A tyrosine on a helix of the target, a pyridoxamine 5'-phosphate oxidase N-terminal domain-containing protein from a Cloacimonadota bacterium, marks the site. Other aromatic rings sit beside it, with strands and charged loops nearby. The binder is a nanobody.

Target: MTRELKKEIWSYFKDTNIVYLATSANNKPAVRPVTLIFHQDRFFIATGNKDAKIKQIKINNNIEFCLSISDGKNGGYIRGFGQAIFNEDIPTKKEIMDVFEYIKHFWKEPDDPGYILLEIKLAEIEYMKIGKMFARREKI

Starting nanobody: DVQLVESGGGLVQPGGSLRLSCAASESILSNYLLAWYRQGPGEQRELVAVIDADGSIAYADSVKGRFTISRDNAKNMVYLLMSNLRPEDTAVYYCNRIRRAPWGQGTQVTVSS

Structure prediction before any mutation:
Amino acid sequence: MTRELKKEIWSYFKDTNIVYLATSANNKPAVRPVTLIFHQDRFFIATGNKDAKIKQIKINNNIEFCLSISDGKNGGYIRGFGQAIFNEDIPTKKEIMDVFEYIKHFWKEPDDPGYILLEIKLAEIEYMKIGKMFARREKI
Amino acid sequence: DVQLVESGGGLVQPGGSLRLSCAASESILSNYLLAWYRQGPGEQRELVAVIDADGSIAYADSVKGRFTISRDNAKNMVYLLMSNLRPEDTAVYYCNRIRRAPWGQGTQVTVSS
Repeated sequence: MTRELKKEIWSYFKDTNIVYLATSANNKPAVRPVTLIFHQDRFFIATGNKDAKIKQIKINNNIEFCLSISDGKNGGYIRGFGQAIFNEDIPTKKEIMDVFEYIKHFWKEPDDPGYILLEIKLAEIEYMKIGKMFARREKI
Repeated sequence: DVQLVESGGGLVQPGGSLRLSCAASESILSNYLLAWYRQGPGEQRELVAVIDADGSIAYADSVKGRFTISRDNAKNMVYLLMSNLRPEDTAVYYCNRIRRAPWGQGTQVTVSS
């Protein structure tokens, strides 16, 4: 993927994004909306340790997300493919909690056992540019 | 970025109720994590309520049990129902995307006898 194309695609990610996250465990797909955090060119999901997706990711950490994009008239999308990694580094968990303070209303401390920080390591992107008929698939 | 317009503020007696509304300029509200904030006189702006993508809701301790956040994606609206209002709830209330978006004008809520 060219630097110019990556800059175009990455410009669609805000600090927080509602995306649909797909997981698969035991040949069963599951999908749900999640808040995808974009911070310093890294992607994270803050979630609860009892959430069903945590069980699924522990079995199979391959994931996909889909972000819908639009200019109000026409649509497109960005699909990200990669792995969900449990980030257990307390300084990183604290930084994410401090920067994205809404997390503190769900979990009070970065070492709260209920607070799980997933880091999404992308390997591939599929980009349907707004108003185009064909998607592009690019390795990162 | 999405434009957000707050409304529904006013003067209310202690113990009263108000419903604040937040209208989005575009039908992309489902892409954004939105929250209600408030800023009292001389105070820092604070988050008071949020709905996460999975429908989970969190409130600041100071408003828990009295305020209810809700979202209607079909109408591009987020609401804050405020009940049992107290003088310390007096503030300008803002609806905004979590983290980095321009603040709107807000809507003034004044709780006074």

Every structure and outcome here is a model's prediction, and none comes from an experiment. Numbering runs sequentially along each chain, without an antibody scheme, making that tyrosine Tyr102. Each round makes replacements in the template, the best nanobody so far.

Round 1 changes asparagine 31 to phenylalanine in CDR1. The asparagine hydrogen-bonds to the backbone of target Ile18 and Ser68. The modelled interface improves greatly, and this becomes the template. Phe31 gives up those bonds and rests against target Pro33. Binder Tyr32 displaces Ala53 as a partner for target Ile18, while binder Asp61 and Ile98 gain polar links to target Lys108 and Thr16. The ring probably suits this nonpolar strand surface and helps reseat the nanobody.

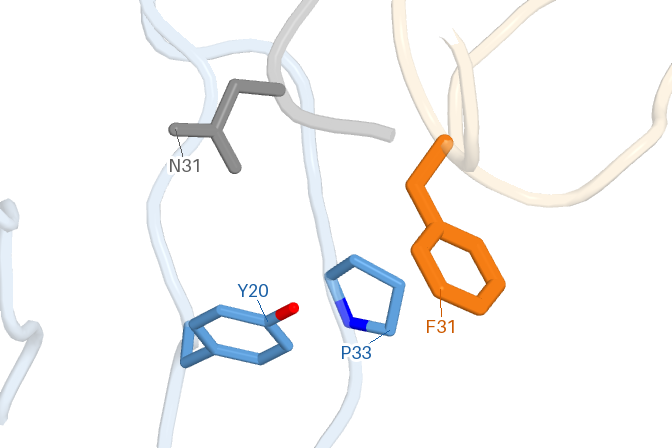
Asparagine 31 (gray) to phenylalanine (orange), with target Tyr20 and Pro33 (blue), the old binder laid onto the new pose. The close-ups each come from a single predicted structure, whose polar contacts are dashed; the discussion ignores those that don't recur across predictions.

Round 2 takes isoleucine 57 to valine in CDR2 and arginine 100 to asparagine in CDR3. Ile57 grazes target Phe106; Arg100 lies against target Lys14 and bonds to Thr16's backbone. Computed binding goes up, and both replacements are kept. Asn100 hydrogen-bonds to Thr16, and binder Asp1 forms a salt bridge with Lys14. Less positive charge beside that lysine may help, though neither replacement is tested alone.

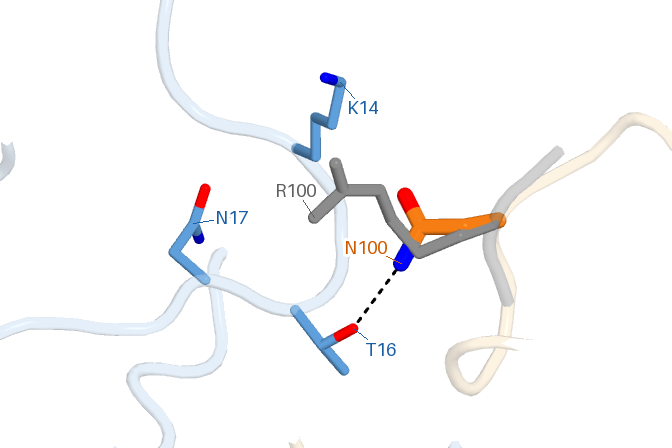
Arginine 100 to asparagine, beside target Lys14, Thr16 and Asn17.

Round 3 pairs leucine 33 to serine in CDR1 with serine 56 to phenylalanine in CDR2. Leu33 contacts target Thr16, Thr35 and Tyr102, while Ser56 skims Phe106. Computed binding drops sharply, so the template stands. No reliable placement emerges; lost nonpolar packing, added bulk or both could be responsible.

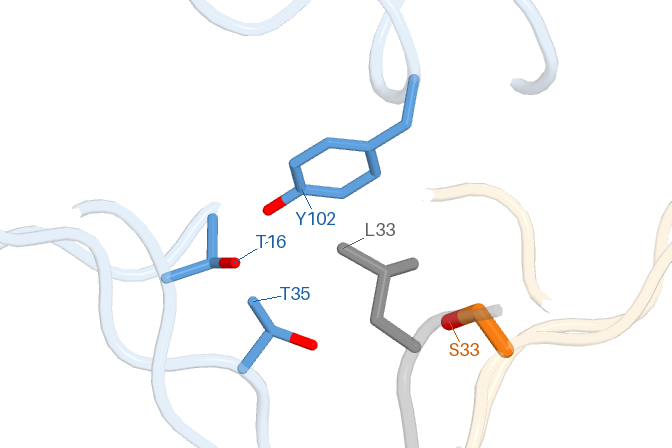
Leucine 33 to serine, with target Thr16, Thr35 and Tyr102.

Round 4 lengthens aspartate 54 to glutamate in CDR2, where the aspartate sits near the like-charged target Asp51. The modelled interface holds about level, and the template is unchanged. Glu54 reaches target Arg32 and pairs with Lys53, but stays near Asp51, and binder Asp52 loses its hydrogen bond to target Thr35. Gains and losses plausibly cancel.

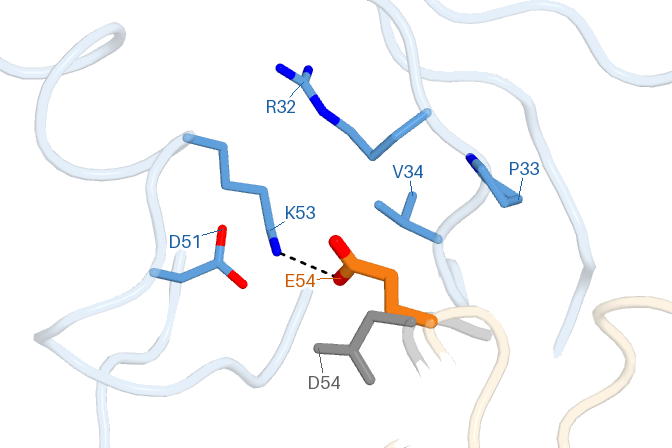
Aspartate 54 to glutamate, among target Arg32, Asp51 and Lys53.

Round 5 changes phenylalanine 31 to alanine and serine 56 to lysine. The ring now covers target Ile18 and Pro33, and the serine borders Phe106. The modelled interface deteriorates, and neither is kept. Lys56 forms a salt bridge with target Asp51, but Ala31 scarcely reaches Ile18. Uncovering the strands may cost more than the charge pair returns, or the lysine may itself hurt.

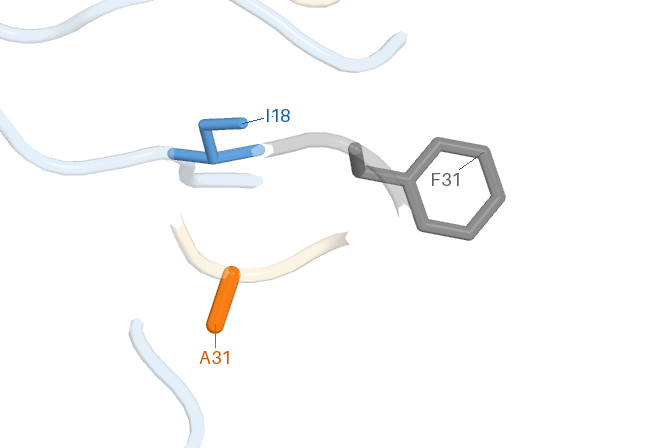
Phenylalanine 31 to alanine near target Ile18, the old binder laid onto the new pose.

Round 6 tries serine 56 to asparagine alone, at the edge of target Phe106. Computed binding falls steeply, so serine stays. Asn56 presses against Phe106 and binder Asp54 pairs with target Lys53, but binder Leu33 and Asp52 lose their respective contacts with target Thr16 and Thr35. The larger side chain may lever the nanobody off the strands.

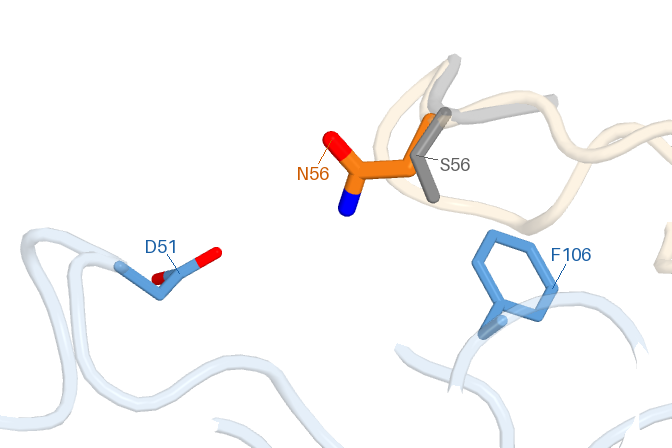
Serine 56 to asparagine, with target Asp51 and Phe106.

Round 7 combines isoleucine 28 to threonine in CDR1 with isoleucine 98 to valine in CDR3. Ile28 has no lasting target contact; Ile98 touches target Thr16 and Tyr102. The modelled interface improves, and both enter the template. Val98 keeps the backbone hydrogen bond to Thr16 and the Tyr102 contact, while Thr28 remains unengaged. Binder Arg97 no longer crowds target Lys14, but binder Lys64 approaches target Lys108. The contacts do not clearly explain the gain.

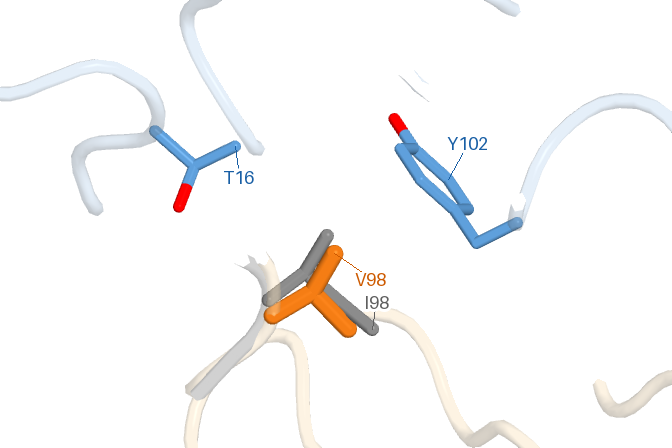
Isoleucine 98 to valine, beside target Thr16 and Tyr102.

Round 8 takes serine 56 to leucine and alanine 58 to tyrosine. Ser56 brushes target Phe106, and Ala58 sits against His105 and Phe106. Computed binding goes far down, and the pair is dropped. The nanobody finds no dependable position, suggesting that this side of CDR2 has little room against the helix.

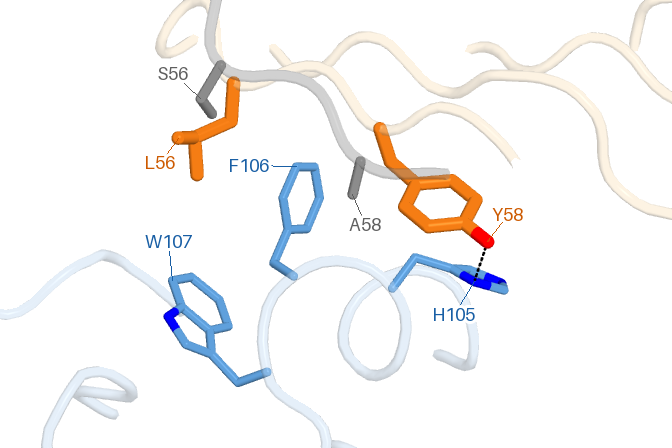
Alanine 58 to tyrosine and serine 56 to leucine, with target His105, Phe106 and Trp107.

Round 9 changes aspartate 54 to tyrosine, next to target Asp51. The modelled interface deteriorates severely, and aspartate remains. No trustworthy complex is predicted. Since glutamate is tolerated, the rigid ring or the loss of negative charge near target Lys53 may be the cause.

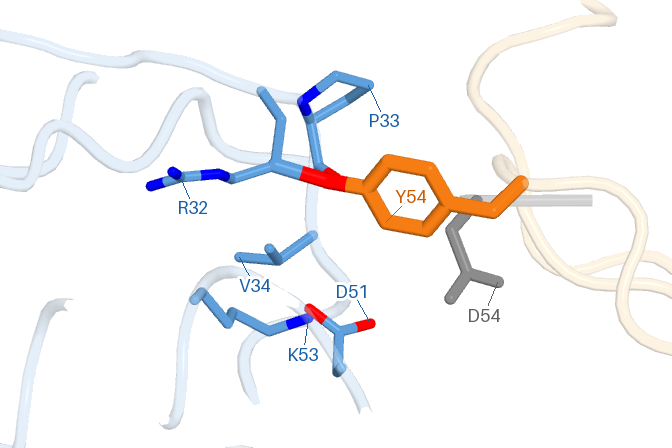
Aspartate 54 to tyrosine, among target Arg32, Asp51 and Lys53.

Round 10 converts tyrosine 32 to leucine and aspartate 52 to leucine. Tyr32 leans on target Ile18; Asp52 hydrogen-bonds to target Thr35. A large fall in computed binding leaves the template in place. Leu52 meets target Tyr102 and Phe106, but Leu32 hardly reaches Ile18, and binder Phe31 and Leu33 let go of target Pro33 and Thr35. Helix contact seems to come at the strands' expense.

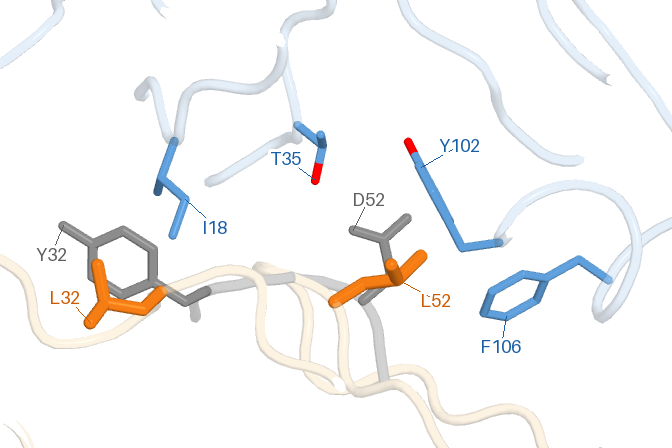
Aspartate 52 and tyrosine 32 to leucine, with target Ile18, Thr35, Tyr102 and Phe106.

Round 11 changes leucine 33 to asparagine, where leucine spans target Thr16, Thr35 and Tyr102. Computed binding goes down heavily, so leucine is retained. No settled binding arrangement appears. Asparagine is similar in size but polar, which points to a need for hydrophobic packing here.

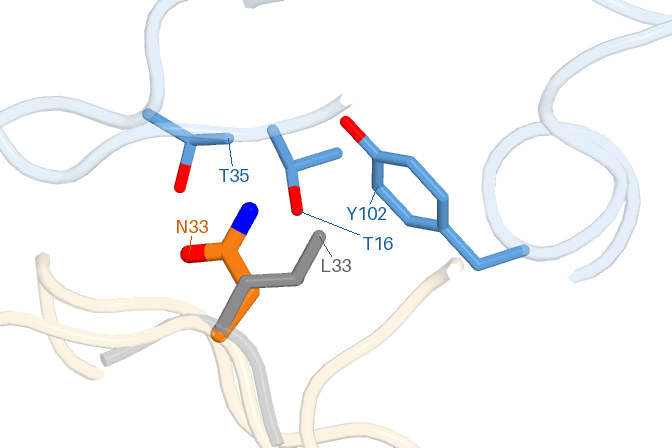
Leucine 33 to asparagine, laid onto the earlier design's pose, with target Thr16, Thr35 and Tyr102.

Round 12 takes phenylalanine 31 to tyrosine and tyrosine 32 to tryptophan. Both old rings contact target Ile18, and Phe31 also meets Pro33. Computed binding is essentially unchanged, and the template stays. Tyr31 holds Pro33 and Trp32 holds Ile18, so other aromatics apparently cover this patch about as well.

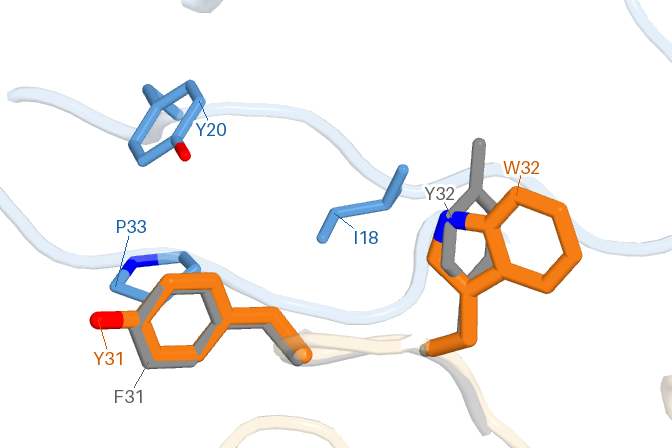
Phenylalanine 31 to tyrosine and tyrosine 32 to tryptophan, with target Ile18, Tyr20 and Pro33.

Round 13 pairs serine 30 to phenylalanine with aspartate 52 to threonine. Ser30 lightly touches target Ile18, and Asp52 bonds to Thr35. The modelled interface deteriorates; neither carries forward. Phe30 finds no stable partner, and Thr52 trades the hydrogen bond for contact with target Phe106. Either could account for the loss.

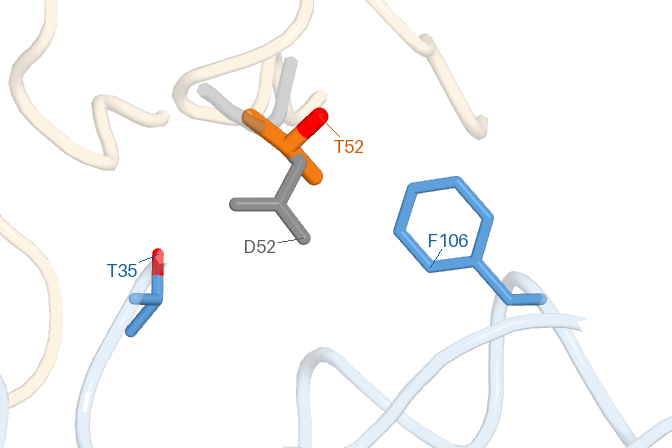
Aspartate 52 to threonine, with target Thr35 and Phe106.

Round 14 changes alanine 53 to valine and tyrosine 59 to aspartate in CDR2. Ala53 nestles against target Pro33 and Val34, while Tyr59 grazes His105. Computed binding goes down, and both are set aside. The new residues keep the same partners, and binder Arg97 again nears the like-charged target Lys14. The contacts offer little further explanation.

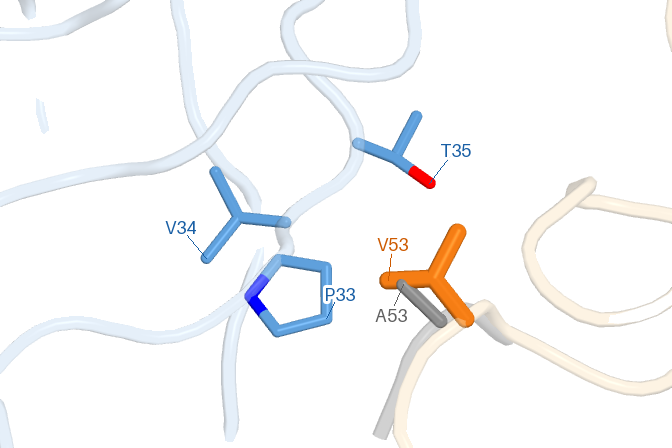
Alanine 53 to valine, beside target Pro33, Val34 and Thr35.

Round 15 combines aspartate 52 to threonine with serine 56 to valine, at residues that respectively bond to target Thr35 and skim Phe106. With this pair the modelled interface deteriorates, and the template holds. Both new side chains lie against Phe106, and binder Asn100 regains a bond to target Thr16. The missing Thr35 bond or crowding by branched side chains may outweigh these gains.

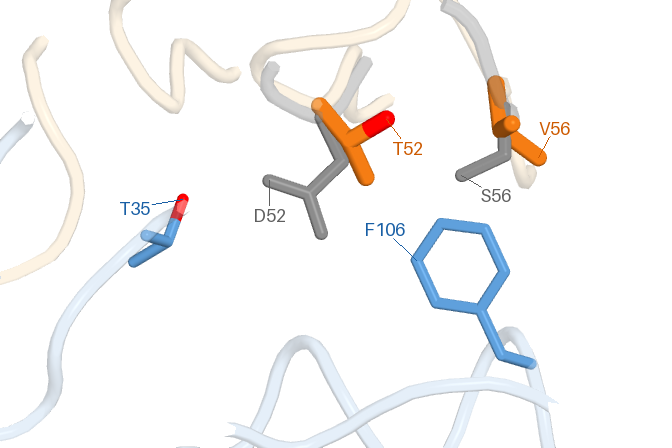
Aspartate 52 to threonine and serine 56 to valine, with target Thr35 and Phe106.

Round 16 takes tyrosine 32 to phenylalanine and arginine 99 to glutamine. Tyr32 contacts target Ile18; Arg99, in CDR3, lies along target Val99 and Phe100 and forms a salt bridge with Asp15. Computed binding declines, and neither is adopted. Phe32 still meets Ile18. Gln99 keeps a hydrogen bond to Val99's backbone and touches Phe100, but loses the salt bridge, the likelier cause.

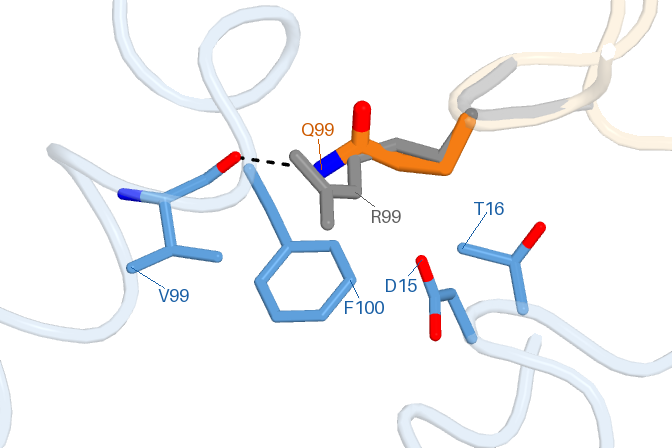
Arginine 99 to glutamine, with target Asp15, Val99 and Phe100.

The best design is the round 7 template, with computed binding far above the start. It carries Thr28, Phe31, Val57, Val98 and Asn100.

Final nanobody: DVQLVESGGGLVQPGGSLRLSCAASESTLSFYLLAWYRQGPGEQRELVAVIDADGSVAYADSVKGRFTISRDNAKNMVYLLMSNLRPEDTAVYYCNRVRNAPWGQGTQVTVSS

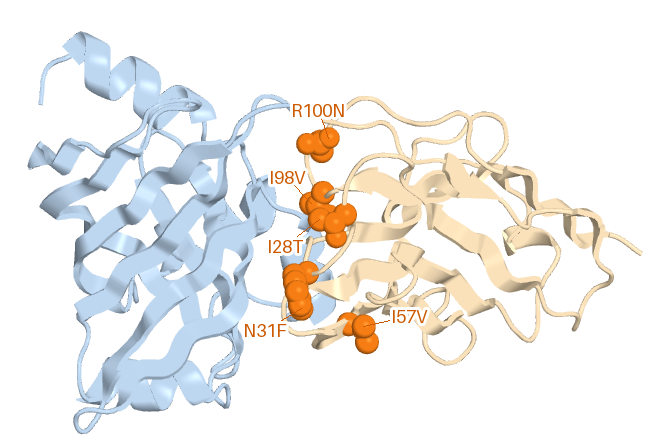
The final complex, target pale blue and binder pale orange, with side chains that differ from the start as orange spheres.

The predictions favor a binder that holds the strands and helix together. That means aromatic rings at binder positions 31 and 32 over target Ile18 and Pro33, and a hydrophobic leucine at 33 between target Thr16, Thr35 and Tyr102. Binder Leu47, Val50 and Val98 add nonpolar contact around Tyr102. At the rim, binder Arg99, Asp1 and Asp61 complement target Asp15, Lys14 and Lys108.

In CDR2, the predictions favor serine at 56, an acidic residue at 54 and, on evidence from paired replacements only, aspartate at 52 and alanines at 53 and 58. They argue against a polar residue at 33, tyrosine at 54, and added bulk toward target Phe106, especially where it costs contact with the strands.